# Recognizing a mixed surface on ribosomal protein uL24

A surface that interleaves charged, polar and nonpolar groups poses a problem of exchange. Each group that a partner covers gives up contact with water, and the partner must offer something suitable in return. The target here, large ribosomal subunit protein uL24, presents such a surface to a helical minibinder of 74 residues. All structures and binding outcomes below are predicted by a model, and none is measured in an assay.

Target sequence: MQTKKYHVAKGDTVMVIAGKEKAKTGKVLQVLPKKDAVIVEGLNMVKRHVRARGNEPGGITEKEAALHVSNVQLYCTKCVKPVRTRIKVLENGEKQRTCVKCDSSLEN

Starting binder sequence: GPYTEEEYQNLVMAALWAFLDENEDQLSDDDYDRVLEAMIRIVAEYYENGLLDRSVEPEVMGEIIWNEIMRALA

A model of the two together, with the target as the first chain:
């Protein structure tokens, strides 16, 4: 019914432009619409206690915590900076986001 | 106030994205890059210097910073 549109999506390479982890880059693993947030691979690592399960011992592990979507921007690896995107309509009618500076595809 | 420091900064950033979205069609690619770079810098300055006054509505704080960005590019 209603869908939220964000300027980033799962699989995108992004840079953190504000808040925690500023200036770091990573791949979006998950978008969390209820929190207006994303999980970015390798960023915002927190420790969590994993309970023992059956014969598996518990312990402490690290996992990515959420980053708010307003703090990230699509990152163009060719331009080596966060970039503006434009929509390019392919010959088959499909849309892709491209870097406005170098015109490379930013789709995953 | 009704927001934690992190929540407030997120809302201010969201307001700035809204201002940028409203104006992006009127910006050259170079001007857009300058706005984005200034946005990143100025928000960081406000945060580091304690200028994100949470008693101010986030959209209003966003507008204050937006106007500073626009003046910096004039």

In the first helix of the starting binder, Asn10 rests on target His68 and hydrogen bonds to Ser70 and Asn71. Binder Met13 and Trp17 lie against target Ile17 and Ser70, with Trp17 also reaching Gln73. The second helix runs from target Lys81, Arg84, Val100 and Lys101 across to Ile17. Each design is made from the best design so far and compared with it.

## 1. Methionine 13 to histidine

Here methionine 13 to histidine is examined, at a first-helix position that touches target Ile17, Ala18 and Ser70. Predicted binding is greatly diminished, and the mutation is set aside.

The model finds no reliable placement for the binder. A rigid, polar ring probably cannot follow this surface as a flexible methionine does.

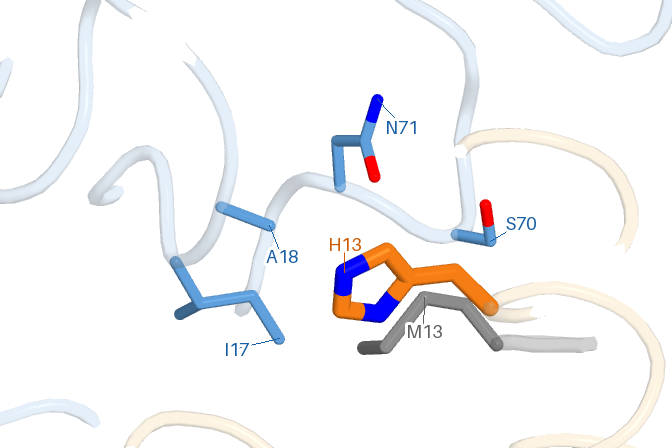
Methionine 13 to histidine, with the old side chain in gray, the new one in orange, and target Ile17, Ala18, Ser70 and Asn71 in blue. These views use one predicted model apiece and draw its polar contacts as dashes; some don't hold up in repeat predictions, and the text doesn't count them.

## 2. Glutamine 9 to methionine and tyrosine 32 to arginine

The binder is changed by glutamine 9 to methionine in the first helix and tyrosine 32 to arginine in the second. Gln9 grazes target Ala18 and Gly19, while Tyr32 leans on Arg84. What follows for predicted binding is severe impairment, and neither mutation is kept.

No dependable complex emerges. The new arginine may repel target Arg84, but the two effects cannot be separated.

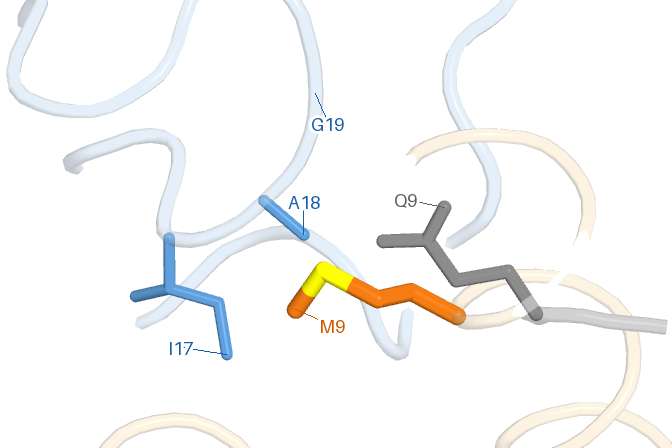
Glutamine 9 to methionine, beside target Ile17, Ala18 and Gly19.

## 3. Methionine 13 to tryptophan and methionine 39 to arginine

Binder Met13 covers target Ile17, Ala18 and Ser70, whereas Met39, in the second helix, only brushes Ile17. The computed binding call for methionine 13 to tryptophan with methionine 39 to arginine is a large loss, so the starting design stands.

The bound arrangement becomes uncertain. Crowding by the indole ring, a charge near nonpolar target Ile17, or both could be responsible.

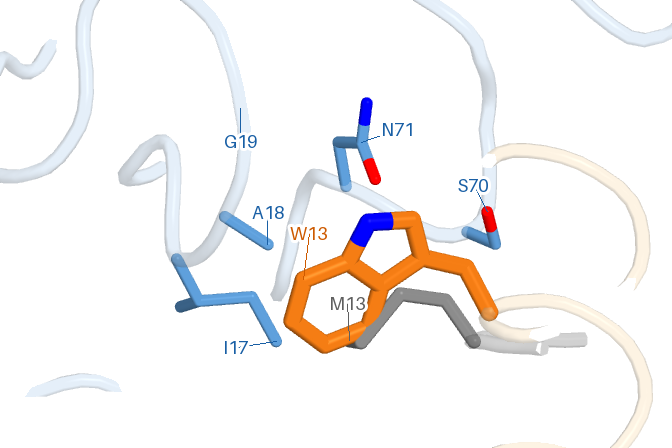
Methionine 13 to tryptophan, overlaid on the earlier design's pose, with target Ile17, Ala18, Gly19, Ser70 and Asn71.

## 4. Methionine 13 to serine

Methionine 13 to serine puts a small hydroxyl side chain where the binder meets target Ile17, Ala18 and Ser70. The predicted binding outlook is strongly negative, and methionine stays.

The model cannot settle on a complex. Serine is probably too short to reach the surface that methionine covers.

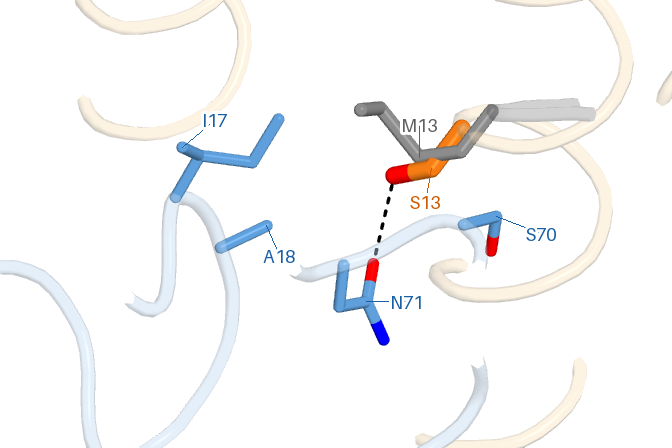
Methionine 13 to serine, near target Ile17, Ala18, Ser70 and Asn71.

## 5. Glutamate 6 to serine

Binder Glu6, early in the first helix, makes glancing contact with target Lys20. Glutamate 6 to serine is predicted to be a setback and is not retained.

The binder's placement is again unreliable. Opposite charges attract even without close contact, so the glutamate may contribute more than its light touch suggests.

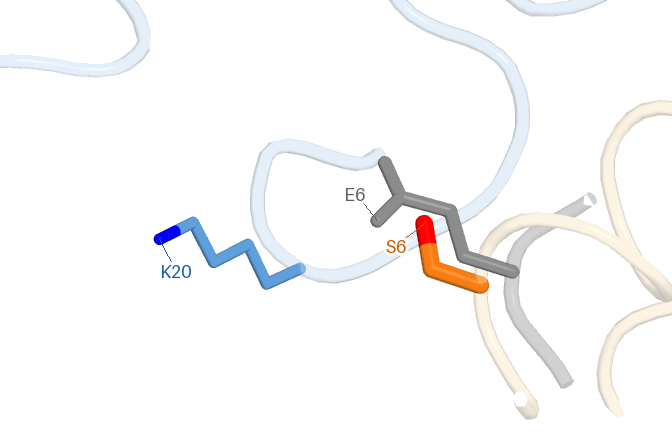
Glutamate 6 to serine, beside target Lys20.

## 6. Aspartate 33 to glutamate

Here aspartate 33 to glutamate is examined, at a second-helix position that forms salt bridges with target Lys81 and Lys101. Predicted binding is enhanced, making this the best design so far.

Glu33 keeps both bridges and also lies against Lys101. The extra methylene probably lets the same charge reach its partners more comfortably while adding some nonpolar contact.

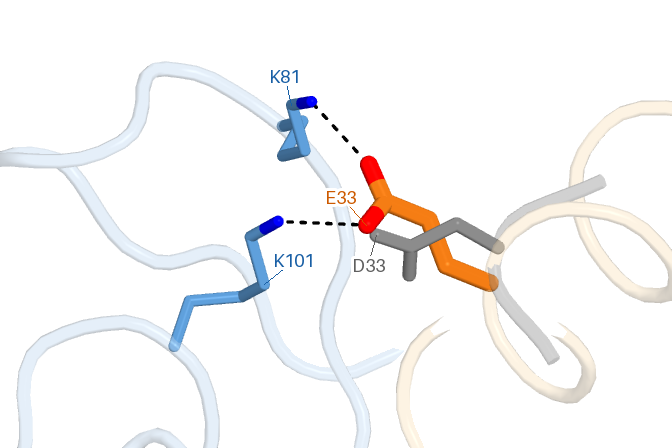
Aspartate 33 to glutamate, with target Lys81 and Lys101.

## 7. Methionine 13 to glutamine and tyrosine 32 to aspartate

The binder is changed by methionine 13 to glutamine and tyrosine 32 to aspartate. Met13 touches target Ile17, Ala18 and Ser70, and Tyr32 rests on Arg84. What follows for predicted binding is enhancement, and both mutations are carried forward.

Gln13 retains only the Ser70 contact, while Asp32 forms salt bridges with target Arg84 and Arg86. Binder Leu20 now meets Arg84, and Leu36 meets target Gln73 and Val83. Binder Glu24 loses its backbone hydrogen bond to Arg84, and Asp29 lets go of target Arg84 and Val100. The new charge pairing plausibly outweighs these losses, although this design alone cannot assign the credit.

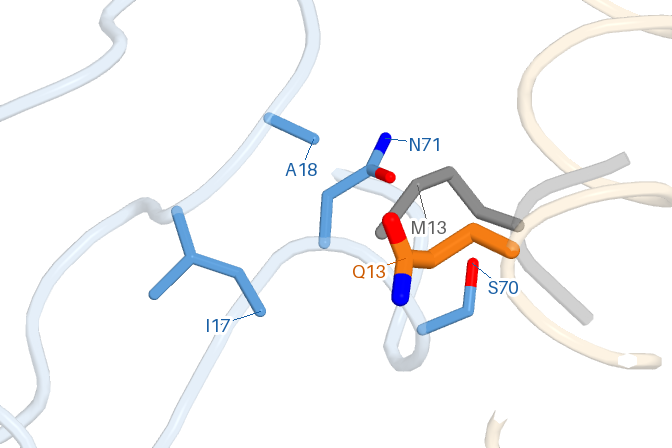
Methionine 13 to glutamine, near target Ile17, Ala18, Ser70 and Asn71.

## 8. Aspartate 32 to tyrosine

Binder Asp32 pairs with target Arg84 and Arg86. The computed binding call for aspartate 32 to tyrosine, with Gln13 left in place, is a large loss. Aspartate stays.

No trustworthy complex remains. This reversal points to Asp32 as the source of the preceding gain, probably because a carboxylate complements the arginines better than a neutral ring does.

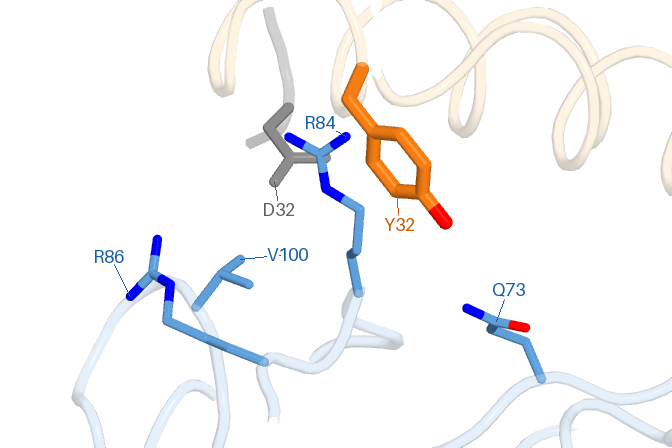
Aspartate 32 to tyrosine, with target Gln73, Arg84, Arg86 and Val100.

## 9. Glutamine 13 to leucine

Glutamine 13 to leucine makes nonpolar a binder side chain that rests on target Ser70. The predicted binding outlook is strongly negative, and leucine is not adopted.

Leu13 likewise touches only Ser70. Elsewhere, binder Asp32 gains packing against target Arg84 and Val100, and Glu33 regains a bridge to Lys81, so the contacts do not explain the decline. Leucine branches nearer the backbone than glutamine and may fit less easily.

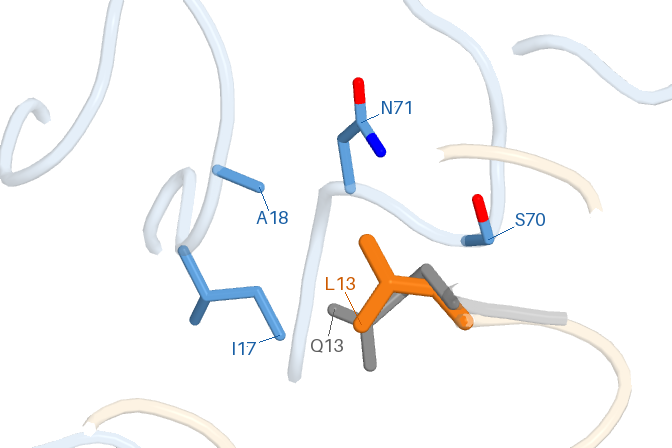
Glutamine 13 to leucine, beside target Ile17, Ala18, Ser70 and Asn71.

## 10. Leucine 36 to asparagine

Binder Leu36, in the second helix, nestles against target Gln73, Pro82, Val83 and Arg84. Leucine 36 to asparagine is predicted to be a major setback, so leucine remains.

The model no longer places the binder with confidence. Asparagine has a roughly similar shape, but burying its amide here probably costs hydration without supplying matching hydrogen bonds.

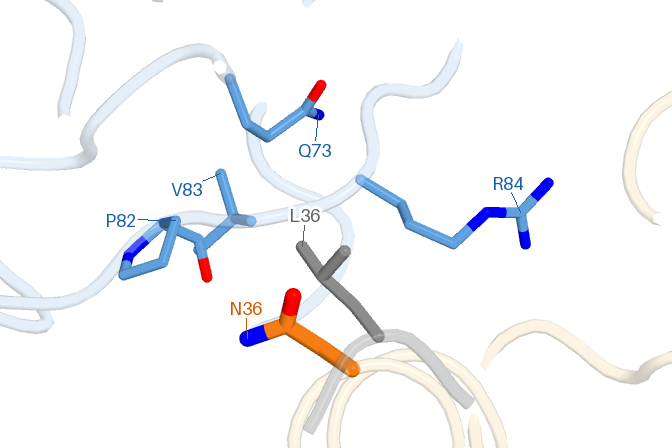
Leucine 36 to asparagine, overlaid on the earlier design's pose, with target Gln73, Pro82, Val83 and Arg84.

## 11. Glutamine 13 to methionine

Here glutamine 13 to methionine is examined, replacing a side chain whose only target contact is Ser70. Predicted binding is enhanced, and this becomes the best design so far.

Met13 again spans target Ile17, Ala18 and Ser70. A long, unbranched, nonpolar chain appears to suit this patch, with glutamine a partial mimic of its length and flexibility. Design 7 thus seems to improve despite its glutamine.

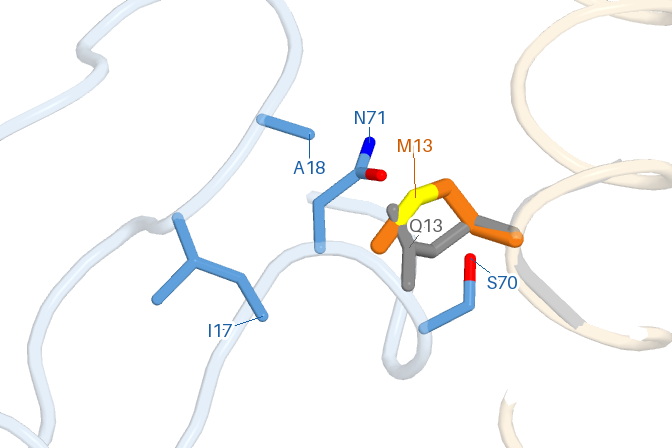
Glutamine 13 to methionine, with target Ile17, Ala18, Ser70 and Asn71.

## 12. Leucine 20 to valine and isoleucine 40 to alanine

The binder is changed by leucine 20 to valine in the first helix and isoleucine 40 to alanine in the second. Leu20 lies against target Arg84, and Ile40 against Ile17. What follows for predicted binding is severe impairment, and both mutations are dropped.

The complex is poorly defined. Both replacements are smaller and may leave gaps, though neither is tested alone.

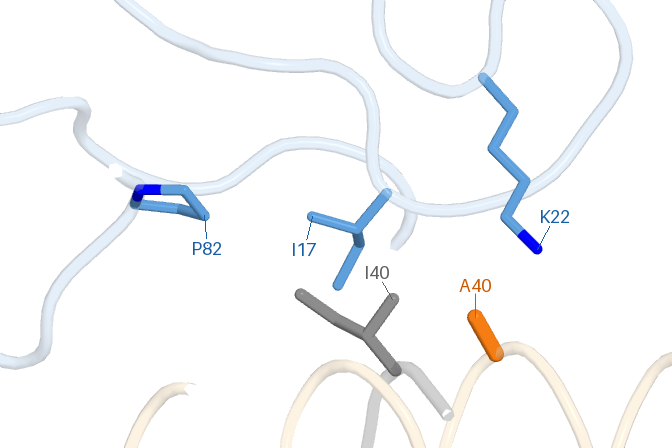
Isoleucine 40 to alanine, near target Ile17, Lys22 and Pro82.

## 13. Aspartate 32 to lysine

In the best design so far, Asp32 forms a salt bridge with target Arg84. The computed binding call for aspartate 32 to lysine is a large loss, and aspartate is retained.

No convincing bound arrangement is found. Reversing the charge probably turns attraction into repulsion, consistent with the result for the arginine-bearing design 2.

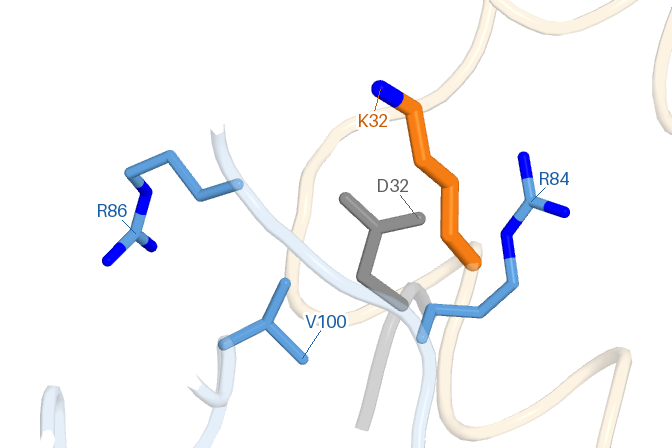
Aspartate 32 to lysine, with target Arg84, Arg86 and Val100.

## 14. Tyrosine 47 to glutamate

Tyrosine 47 to glutamate alters a second-helix residue that has no consistent contact with the target. The predicted binding outlook is positive, and the mutation is carried forward.

Glu47 hydrogen bonds to the backbone of target Gly19 and forms a salt bridge with Lys22. Binder Gln9 gains a hydrogen bond to target Asn71 and Leu36 regains contact with Pro82, while binder Val35 parts from Arg84. The carboxylate probably gives the helix an additional anchor on the target loop carrying Gly19 and Lys22.

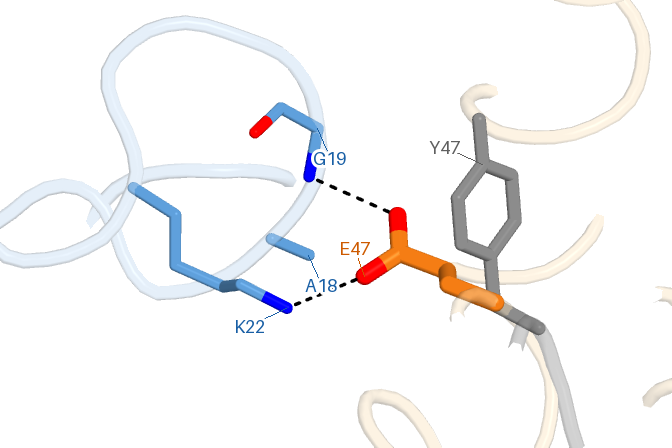
Tyrosine 47 to glutamate, beside target Ala18, Gly19 and Lys22.

## 15. Glutamine 9 to tyrosine

Binder Gln9 now hydrogen bonds to target Asn71. Glutamine 9 to tyrosine is predicted to be a major setback, and glutamine is kept.

The binder's position becomes doubtful. A bulky ring may be unable to reproduce the hydrogen bond of the flexible amide, or may crowd the neighboring target loop.

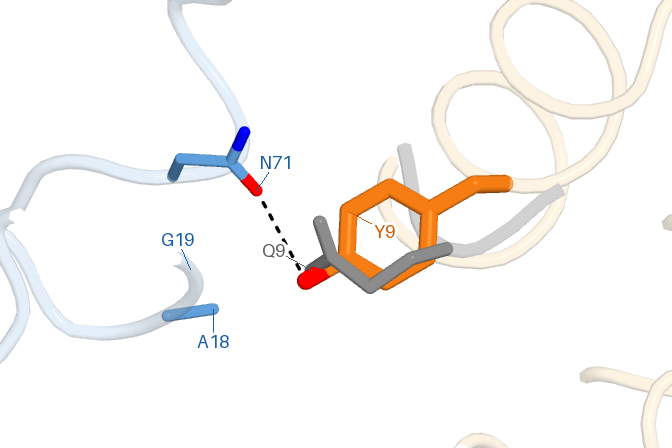
Glutamine 9 to tyrosine, near target Ala18, Gly19 and Asn71.

## 16. Methionine 13 to tryptophan and isoleucine 40 to leucine

Here methionine 13 to tryptophan is examined together with isoleucine 40 to leucine. Both original residues touch target Ile17, and Met13 also meets Ala18 and Ser70. Predicted binding is greatly diminished, and neither mutation is kept.

The model offers no reliable complex. Tryptophan, shared with design 3, is a plausible cause through its bulk, but it is never tested alone and the altered branching at position 40 may also matter.

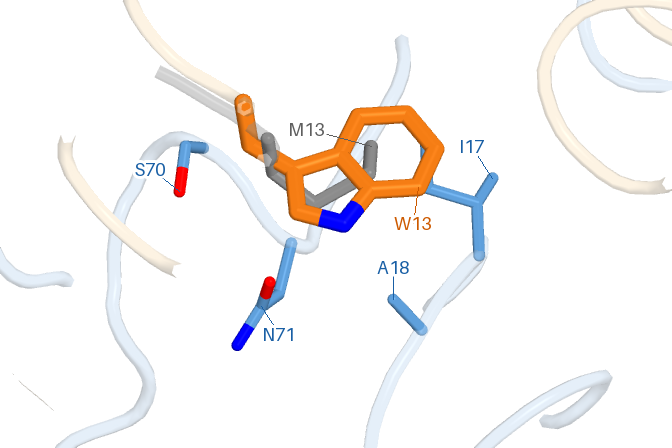
Methionine 13 to tryptophan, with target Ile17, Ala18, Ser70 and Asn71.

## What the target asks of a binder

Design 14 ranks highest, with predicted binding far better than that of the start. It carries tyrosine 32 to aspartate, aspartate 33 to glutamate and tyrosine 47 to glutamate.

Final binder sequence: GPYTEEEYQNLVMAALWAFLDENEDQLSDDDDERVLEAMIRIVAEYEENGLLDRSVEPEVMGEIIWNEIMRALA

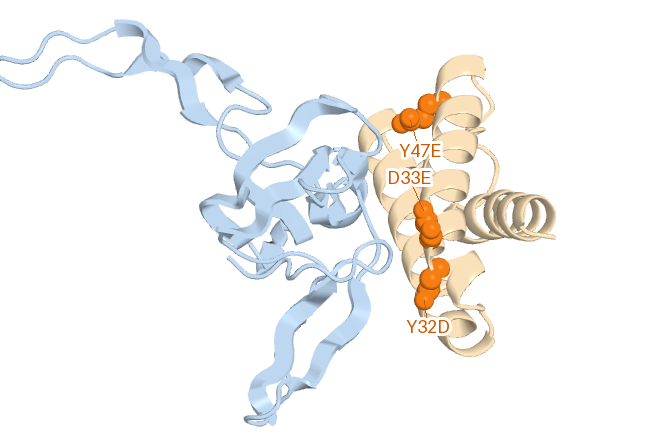
The whole final complex, with the target in pale blue, the binder in pale orange, and the side chains that differ from the start as orange spheres.

The predictions favor closely fitted nonpolar side chains at the center of the interface. Binder Met13 and Ile40 cover target Ile17, Leu36 sits against Gln73 and the stretch from Pro82 to Arg84, and Leu20 flanks Arg84. At position 13, shape appears to matter as well as hydrophobicity, since methionine ranks above glutamine and glutamine far above leucine.

Around this center, they favor acidic side chains facing the target's lysines and arginines. Naming the binder residue first, the best-supported pairings are Asp32 with Arg84, Glu33 with Lys81 and Lys101, Glu47 with Lys22, and Glu6 with Lys20. Binder Glu24 and Asp29 add bridges to Arg84 and Arg86, respectively. Binder Gln9, Asn10 and Trp17 supply hydrogen bonds around target Ser70 and Asn71, although positions 10, 17, 24 and 29 are never varied.

The predictions disfavor tyrosine or a positive charge at position 32, histidine, serine or leucine at 13, asparagine at 36, tyrosine at 9 and serine at 6. Tryptophan at 13 and smaller side chains at 20 and 40 also warrant caution, on the evidence of paired mutations only.